A nanobody against a ferredoxin from Pseudomonadota

The starting design is a nanobody that meets its target, a ferredoxin from Pseudomonadota, with all three CDR loops and part of its framework. Everything said here about structures and binding comes from computed predictions, with nothing measured.

Target: MAVLSEVKMQSNPPTLITDGAGVEALCQSCGVCCSTFRISFYWGETTAAEGGFVPVELTEQMNLYRSCMKGSSQSKPRCIALAGNLGESVTCTVYENRPSPCREYDVFDAQGELNPRCNQARAKHGFEPLNVRFVPKTTA

Starting design: EVQLVESGGGLVQTGDSLRLSCAASGSIESIHLLAWFRQAPGKQRELVARVTKKGTIGYADFAKVRFTISRDTAKQTVYLQMSSLRPEDTAVYYCAVFDHDDDYWGQGTQVTVSS

The predicted pose of the binder on its target:
Amino acid sequence: MAVLSEVKMQSNPPTLITDGAGVEALCQSCGVCCSTFRISFYWGETTAAEGGFVPVELTEQMNLYRSCMKGSSQSKPRCIALAGNLGESVTCTVYENRPSPCREYDVFDAQGELNPRCNQARAKHGFEPLNVRFVPKTTA
Amino acid sequence: EVQLVESGGGLVQTGDSLRLSCAASGSIESIHLLAWFRQAPGKQRELVARVTKKGTIGYADFAKVRFTISRDTAKQTVYLQMSSLRPEDTAVYYCAVFDHDDDYWGQGTQVTVSS
Repeated sequence: MAVLSEVKMQSNPPTLITDGAGVEALCQSCGVCCSTFRISFYWGETTAAEGGFVPVELTEQMNLYRSCMKGSSQSKPRCIALAGNLGESVTCTVYENRPSPCREYDVFDAQGELNPRCNQARAKHGFEPLNVRFVPKTTA
Repeated sequence: EVQLVESGGGLVQTGDSLRLSCAASGSIESIHLLAWFRQAPGKQRELVARVTKKGTIGYADFAKVRFTISRDTAKQTVYLQMSSLRPEDTAVYYCAVFDHDDDYWGQGTQVTVSS
């Protein structure tokens, strides 16, 4: 009897994400970071300062130098700009004007591996981990 | 965690140029904004220039023409090139970084511009 015939040769392969539009769609199917982390940043990124772009009315000042997105600095955080249902379909109502923590967040590292904070946050909200990798399209 | 060391300050004459450097040590991967601030005697600390991790730059109005912020990501260093210096630029210049939760500040470097 060949017992080795029961050994799985591989686990489920990751879903491949190949471009920025794919990364955006992934995050729009999730949204948990916007309901997990405090979103704080230098207040000069808001429209209260010349050259700022984050709508100041959606922020609150934390100290002399920092503001945060309303809703993100509380025991059960949820950014005021997050619309929709976590784990299903979400949007950021100020996507083009996001503060730097959101704009500068790297969903995938240089090796194409998912930022571990994504699945750590998903676990806190009771969601299954994402099984994804970033593999940019090759131009022929 | 993050330590910042400014250098390049000194005593210069009106019209001179000066380049400030800010070397960061420690992990900067969570940092999303790096900035130069300055504080003249008896005044509040004010923004001079800022740059994001991905390279978006902003300046205070007084700095737009005369000052240039830049960074060398390989060296974890941020620069402030100051030109056409004036006595009113006399201040302690601070490097600052902002991550998700914390602000980090250097000890500052003195710039003195004599007439």

Residues are numbered sequentially along each chain, without an antibody numbering scheme. The binder's Leu33, Phe37, Leu47, Arg50 and Phe98 gather around target Tyr42, on a strand. CDR1 reaches the helix bearing target Ser100 and Pro101, while CDR2 faces the acidic target residues Glu104 and Asp106. The CDR3 backbone hydrogen-bonds to target Ser40 and Arg66. This design is the initial reference, and each mutant is built on and compared with the reference of the moment.

The first mutant changes Arg50 to Tyr in CDR2, where the arginine rests against target Tyr42. The predicted effect is negative, and the reference stays. The mutant has no reliably modelled position on the target. Perhaps a rigid ring fits poorly where a flexible chain can bend aside.

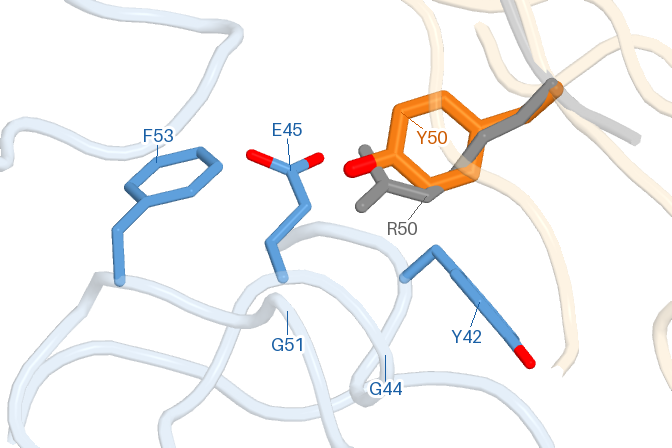
Arg50 to Tyr near target Tyr42, Gly44 and Glu45, with the old side chain gray, the new one orange and target residues blue. Only one of the repeated predictions is pictured each time, with dashes for its possible hydrogen bonds; only those that persist from model to model count as bonds in the text.

Next comes Asp103 to Asn in CDR3. The aspartate lies against target Arg66 and forms a salt bridge with it. This mutant is expected to be a much stronger binder and becomes the reference. Asparagine stays against Arg66 and hydrogen-bonds to it. Giving up a salt bridge may pay because a neutral amide is cheaper to withdraw from water, and because it eases repulsion in a loop crowded with aspartates.

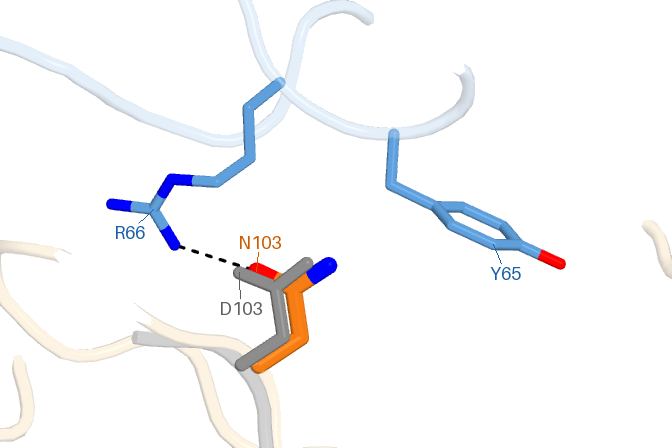
Asp103 to Asn beside target Tyr65 and Arg66.

Thr56 to Arg in CDR2 is then paired with His100 to Ile in CDR3. The threonine has no consistent partner, while the histidine's backbone bonds to target Ser40 and Arg66. The pair is expected to hurt and is set aside. Ile100 keeps those bonds without adding side-chain contact, and Arg56 settles against target Arg103. Bringing positive charges together could be costly, but the two replacements cannot be judged separately here.

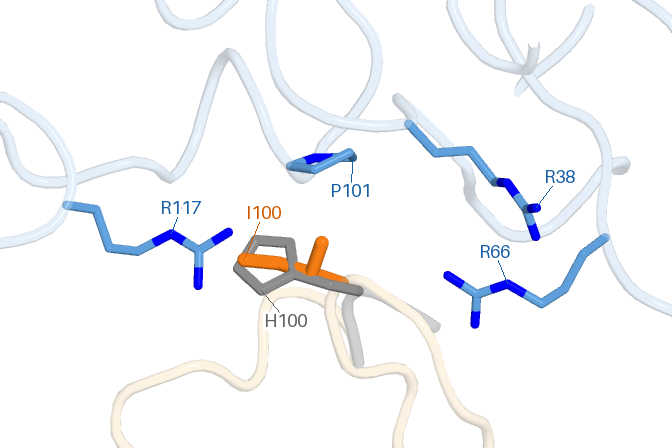
His100 to Ile among target Arg38, Arg66, Pro101 and Arg117.

In CDR1, the next replacement is Leu33 to Ile, at a side chain that leans on target Tyr42. The predicted effect is strongly negative, so leucine stays. The complex is too uncertain for contacts to be read. Isoleucine is just as hydrophobic but branches closer to the backbone, which suggests that shape matters beside this tyrosine.

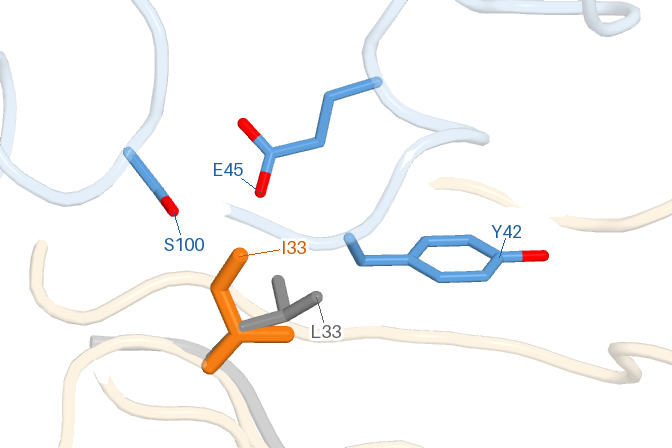
Leu33 to Ile, overlaid on the earlier design's pose, near target Tyr42, Glu45 and Ser100.

Another mutant combines Lys54 to His, Thr56 to Arg and Asp101 to Tyr. Lys54, in CDR2, touches target Glu104, bonds to it through the backbone and forms a salt bridge with target Asp106. Thr56 has no regular contact, and Asp101, in CDR3, pairs with target Arg38. The combination is expected to help, and all three enter the reference. His54 keeps the hold on Glu104 and adds side-chain hydrogen bonds to both acids. Arg56 again meets target Arg103, Tyr101 only grazes target Arg38, Arg66 and Arg117, and binder Phe98 loses a contact with Arg66. The histidine's bonds and a less acidic CDR3 are plausible reasons, though neither is tested alone.

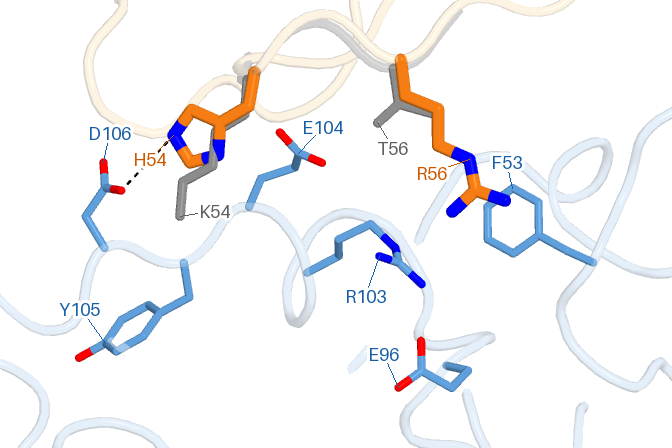
Lys54 to His and Thr56 to Arg near target Phe53, Arg103, Glu104 and Asp106.

His32 to Ser is now tried with His100 to Ile. His32, in CDR1, touches target Phe41, Ser100, Pro101 and Glu104 and hydrogen-bonds to Ser100. His100 also touches target Pro101, with its backbone bonded to Ser40 and Arg66. A stronger binder is expected, and this becomes the reference. Ser32 retains the bond to Ser100 and contact with Glu104. Ile100 keeps its backbone bonds and now nestles among target Phe37, Ile39 and Pro101. Nearby, binder Tyr101 reaches target Phe37 and makes a backbone bond to Arg66, while binder Arg50 gains a bond to the backbone of target Gly44. Both histidines had bordered Pro101, so the smaller serine may let isoleucine settle into this hydrophobic patch as it did not before.

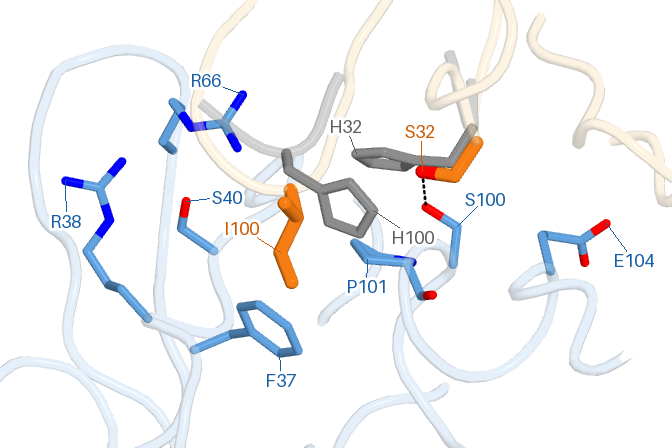
His32 to Ser and His100 to Ile with target Phe37, Ser40, Arg66, Ser100 and Pro101.

The following mutant makes the replacement Arg50 to Ser. By now the arginine hydrogen-bonds to the backbone of target Gly44 and Gly51. The predicted effect is about neutral, and the reference keeps arginine. Serine finds no lasting partner, so these bonds appear to be worth little. The earlier tyrosine probably suffered more from its bulk than from the loss of arginine.

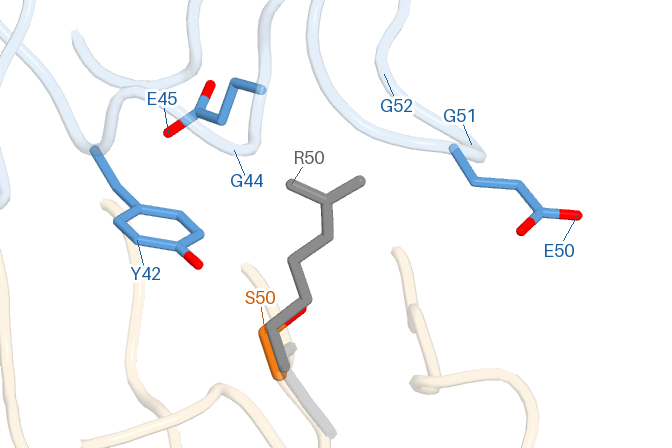
Arg50 to Ser near target Tyr42, Gly44 and Gly51.

Phe98 to Tyr adds a hydroxyl to a CDR3 ring that sits against target Tyr42. It is expected to hurt badly and is not kept. The ring still meets Tyr42, and although binder Arg50 loses its bond to target Gly44, that bond has just appeared dispensable. The contacts do not explain so large a drop. One possibility is that the hydroxyl has neither room nor a partner.

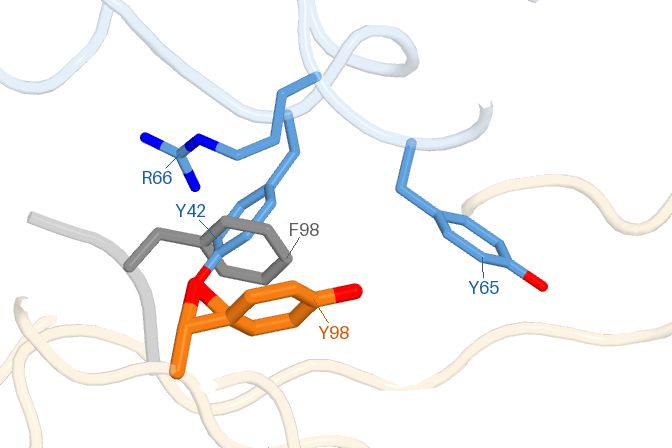
Phe98 to Tyr with target Tyr42, Tyr65 and Arg66.

Arg56 to Gly removes a side chain lying along target Phe53 and the similarly charged target Arg103. Predicted binding is essentially unchanged, and Arg56 remains. Glycine makes no persistent contact. The arginine's packing and repulsion may roughly cancel, or both may be minor.

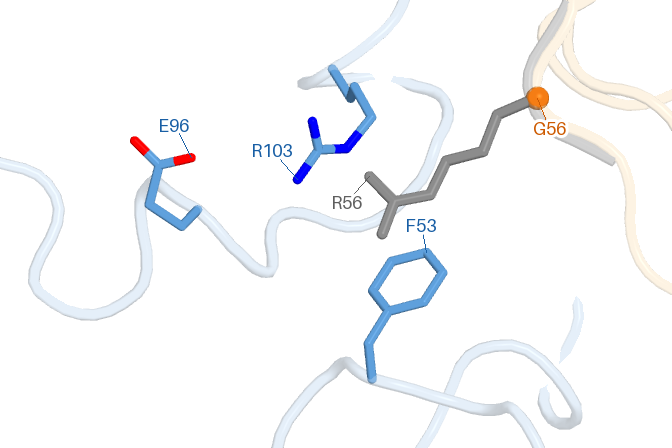
Arg56 to Gly near target Phe53, Glu96 and Arg103.

Ser32 to Glu, Leu33 to Arg and Thr52 to Met are made together. The serine hydrogen-bonds to target Ser100, the leucine touches target Tyr42, and the threonine, in CDR2, hydrogen-bonds to target Glu104. The mutant is expected to be a far weaker binder and is dropped. No dependable arrangement of the complex emerges. Any of the three could be responsible: glutamate brings negative charge near Glu104, arginine puts charge into a hydrophobic contact, and methionine lacks the threonine's hydroxyl.

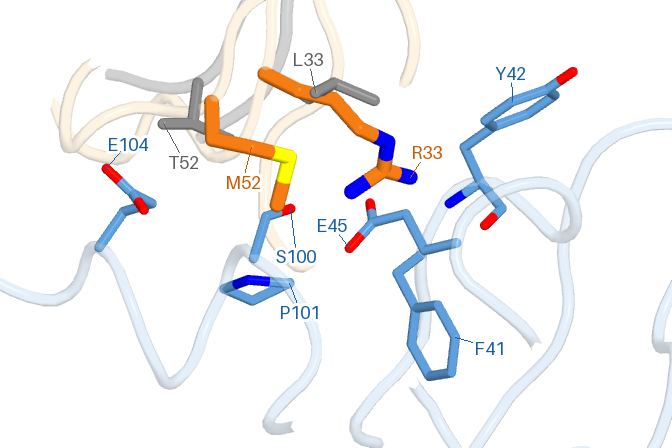
Leu33 to Arg and Thr52 to Met, overlaid on the earlier design's pose, near target Tyr42, Ser100 and Glu104.

A further mutant takes Ser32 to Glu, Asp99 to Ser and Ile100 to Val. Ser32 adjoins target Ser100 and Glu104, the Asp99 backbone bonds to target Arg66, and Ile100 occupies the hydrophobic patch. The predicted effect is sharply negative, leaving the reference as it is. Its placement on the target is uncertain. Glutamate may be repelled by Glu104, valine may underfill the patch, and losing the aspartate could reshape the loop.

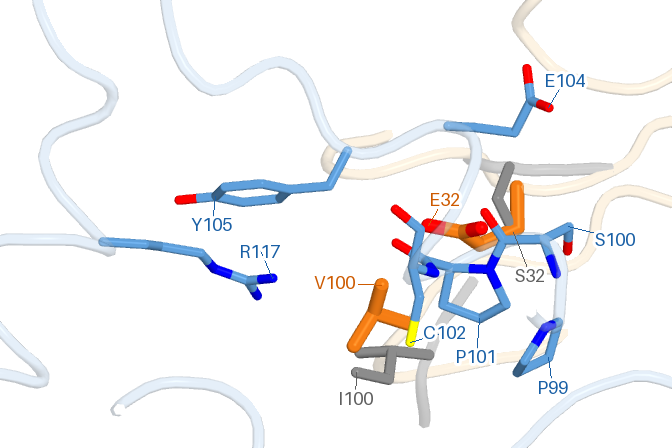
Ser32 to Glu and Ile100 to Val, overlaid on the earlier design's pose, near target Ser100, Pro101 and Glu104.

Then come Arg56 to Lys, Ile100 to Gln and Asn103 to Gly. The old residues touch, respectively, target Phe53 and Arg103, the patch around target Ile39, and target Arg66. Together the replacements are expected to hurt greatly, and none is retained. The prediction gives no trustworthy binding mode. Since position 56 tolerates even glycine, suspicion falls on a polar glutamine in the patch and the missing amide at 103.

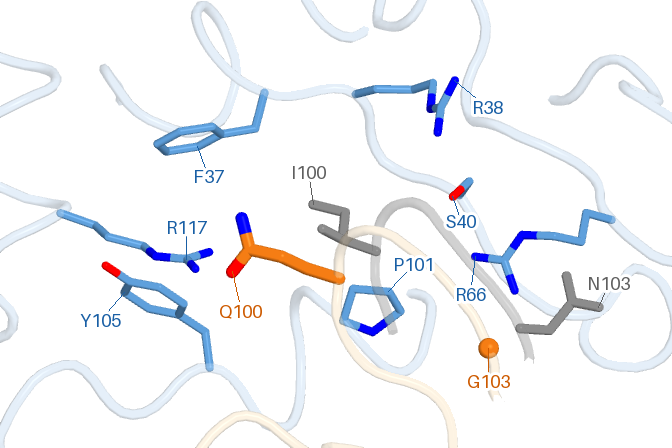
Ile100 to Gln and Asn103 to Gly with target Phe37, Ser40, Arg66 and Pro101.

Ser32 to Thr and Phe98 to Leu alter the side chains facing target Ser100 and Tyr42, respectively. A much weaker binder is expected, so the reference stands. The contacts cannot be assigned with confidence. Threonine's extra methyl may crowd the target helix, or leucine may be a poor substitute for a flat ring.

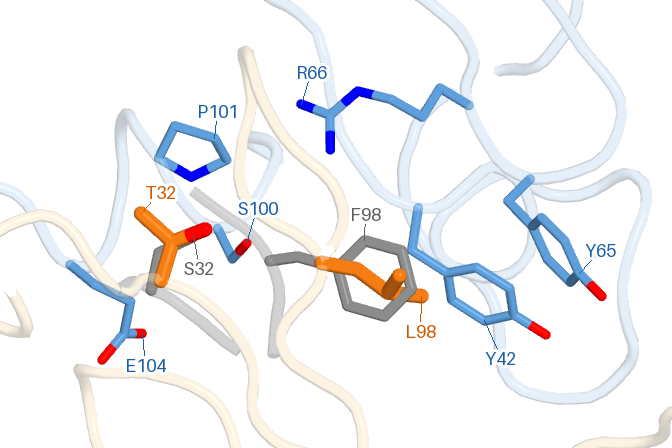
Ser32 to Thr and Phe98 to Leu, overlaid on the earlier design's pose, near target Tyr42, Ser100 and Glu104.

In CDR3, Asp102 to Glu accompanies Asn103 to Ile. Both original residues hydrogen-bond to target Arg66, the aspartate through its backbone. The predicted effect is heavily negative, and the mutant is discarded. Glu102 only brushes Arg66, while Ile103 lies against it and target Tyr65 without a hydrogen bond. Binder Arg45 gains contact with target Tyr65, and binder Ile100 with target Arg38. However, Ile100 loses its main-chain pairing with target Ser40, and binder Arg50 its bond to target Gly44. The added packing apparently cannot make up for a disturbed CDR3 bonding network.

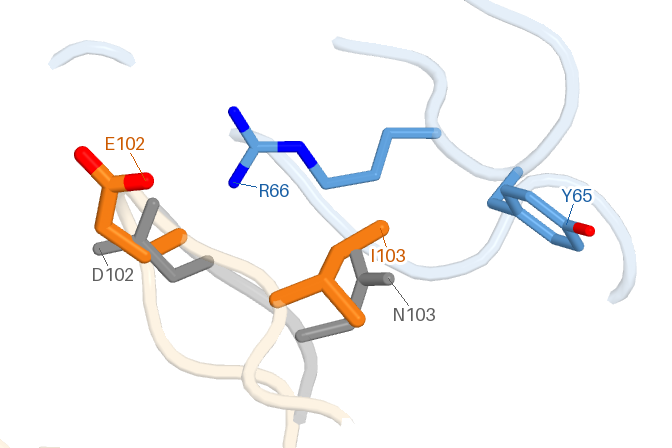
Asp102 to Glu and Asn103 to Ile beside target Tyr65 and Arg66.

Phe98 to Leu is also combined with Ile100 to Met, changing the contacts with target Tyr42 and with the patch of target Phe37, Ile39 and Pro101. This is expected to hurt considerably, and the reference is unchanged. The modelled complex is unreliable. Both new side chains are hydrophobic, which suggests that at least one of these sites needs a particular shape.

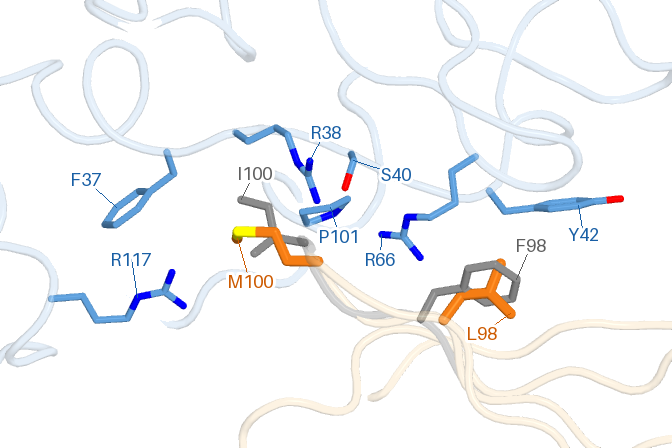
Phe98 to Leu and Ile100 to Met with target Phe37, Ser40, Tyr42 and Pro101.

The best design overall carries His32 to Ser, Lys54 to His, Thr56 to Arg, His100 to Ile, Asp101 to Tyr and Asp103 to Asn. Its interface is confidently modelled, and it is expected to be a far stronger binder than the start.

Final design: EVQLVESGGGLVQTGDSLRLSCAASGSIESISLLAWFRQAPGKQRELVARVTKHGRIGYADFAKVRFTISRDTAKQTVYLQMSSLRPEDTAVYYCAVFDIYDNYWGQGTQVTVSS

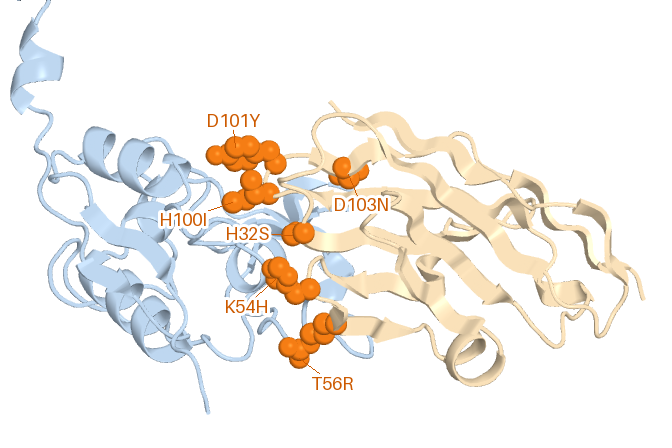
The whole final complex, with the target pale blue, the binder pale orange and side chains that differ from the start as orange spheres.

For this target, the predictions favor closely fitted hydrophobic side chains around its Tyr42, especially binder Leu33 and Phe98, where even conservative single replacements are costly. They favor a CDR3 whose backbone bonds to target Ser40 and Arg66, with a neutral amide at binder position 103, the clearest individual gain. Binder Ile100 suits the patch of target Phe37, Ile39 and Pro101 when accompanied by a small Ser32 and with Tyr101 alongside, though the evidence comes only from combinations. Target Glu104 and Asp106 are met by hydrogen-bond donors and positive charge from binder Thr52, Lys53 and His54.

Binder positions 50 and 56 tolerate small residues and seem to contribute little. The predictions argue against tyrosine at binder positions 50 and 98 and, less directly, against glutamate at 32, other side chains in place of Ile100, and the loss of hydrogen bonding at 103.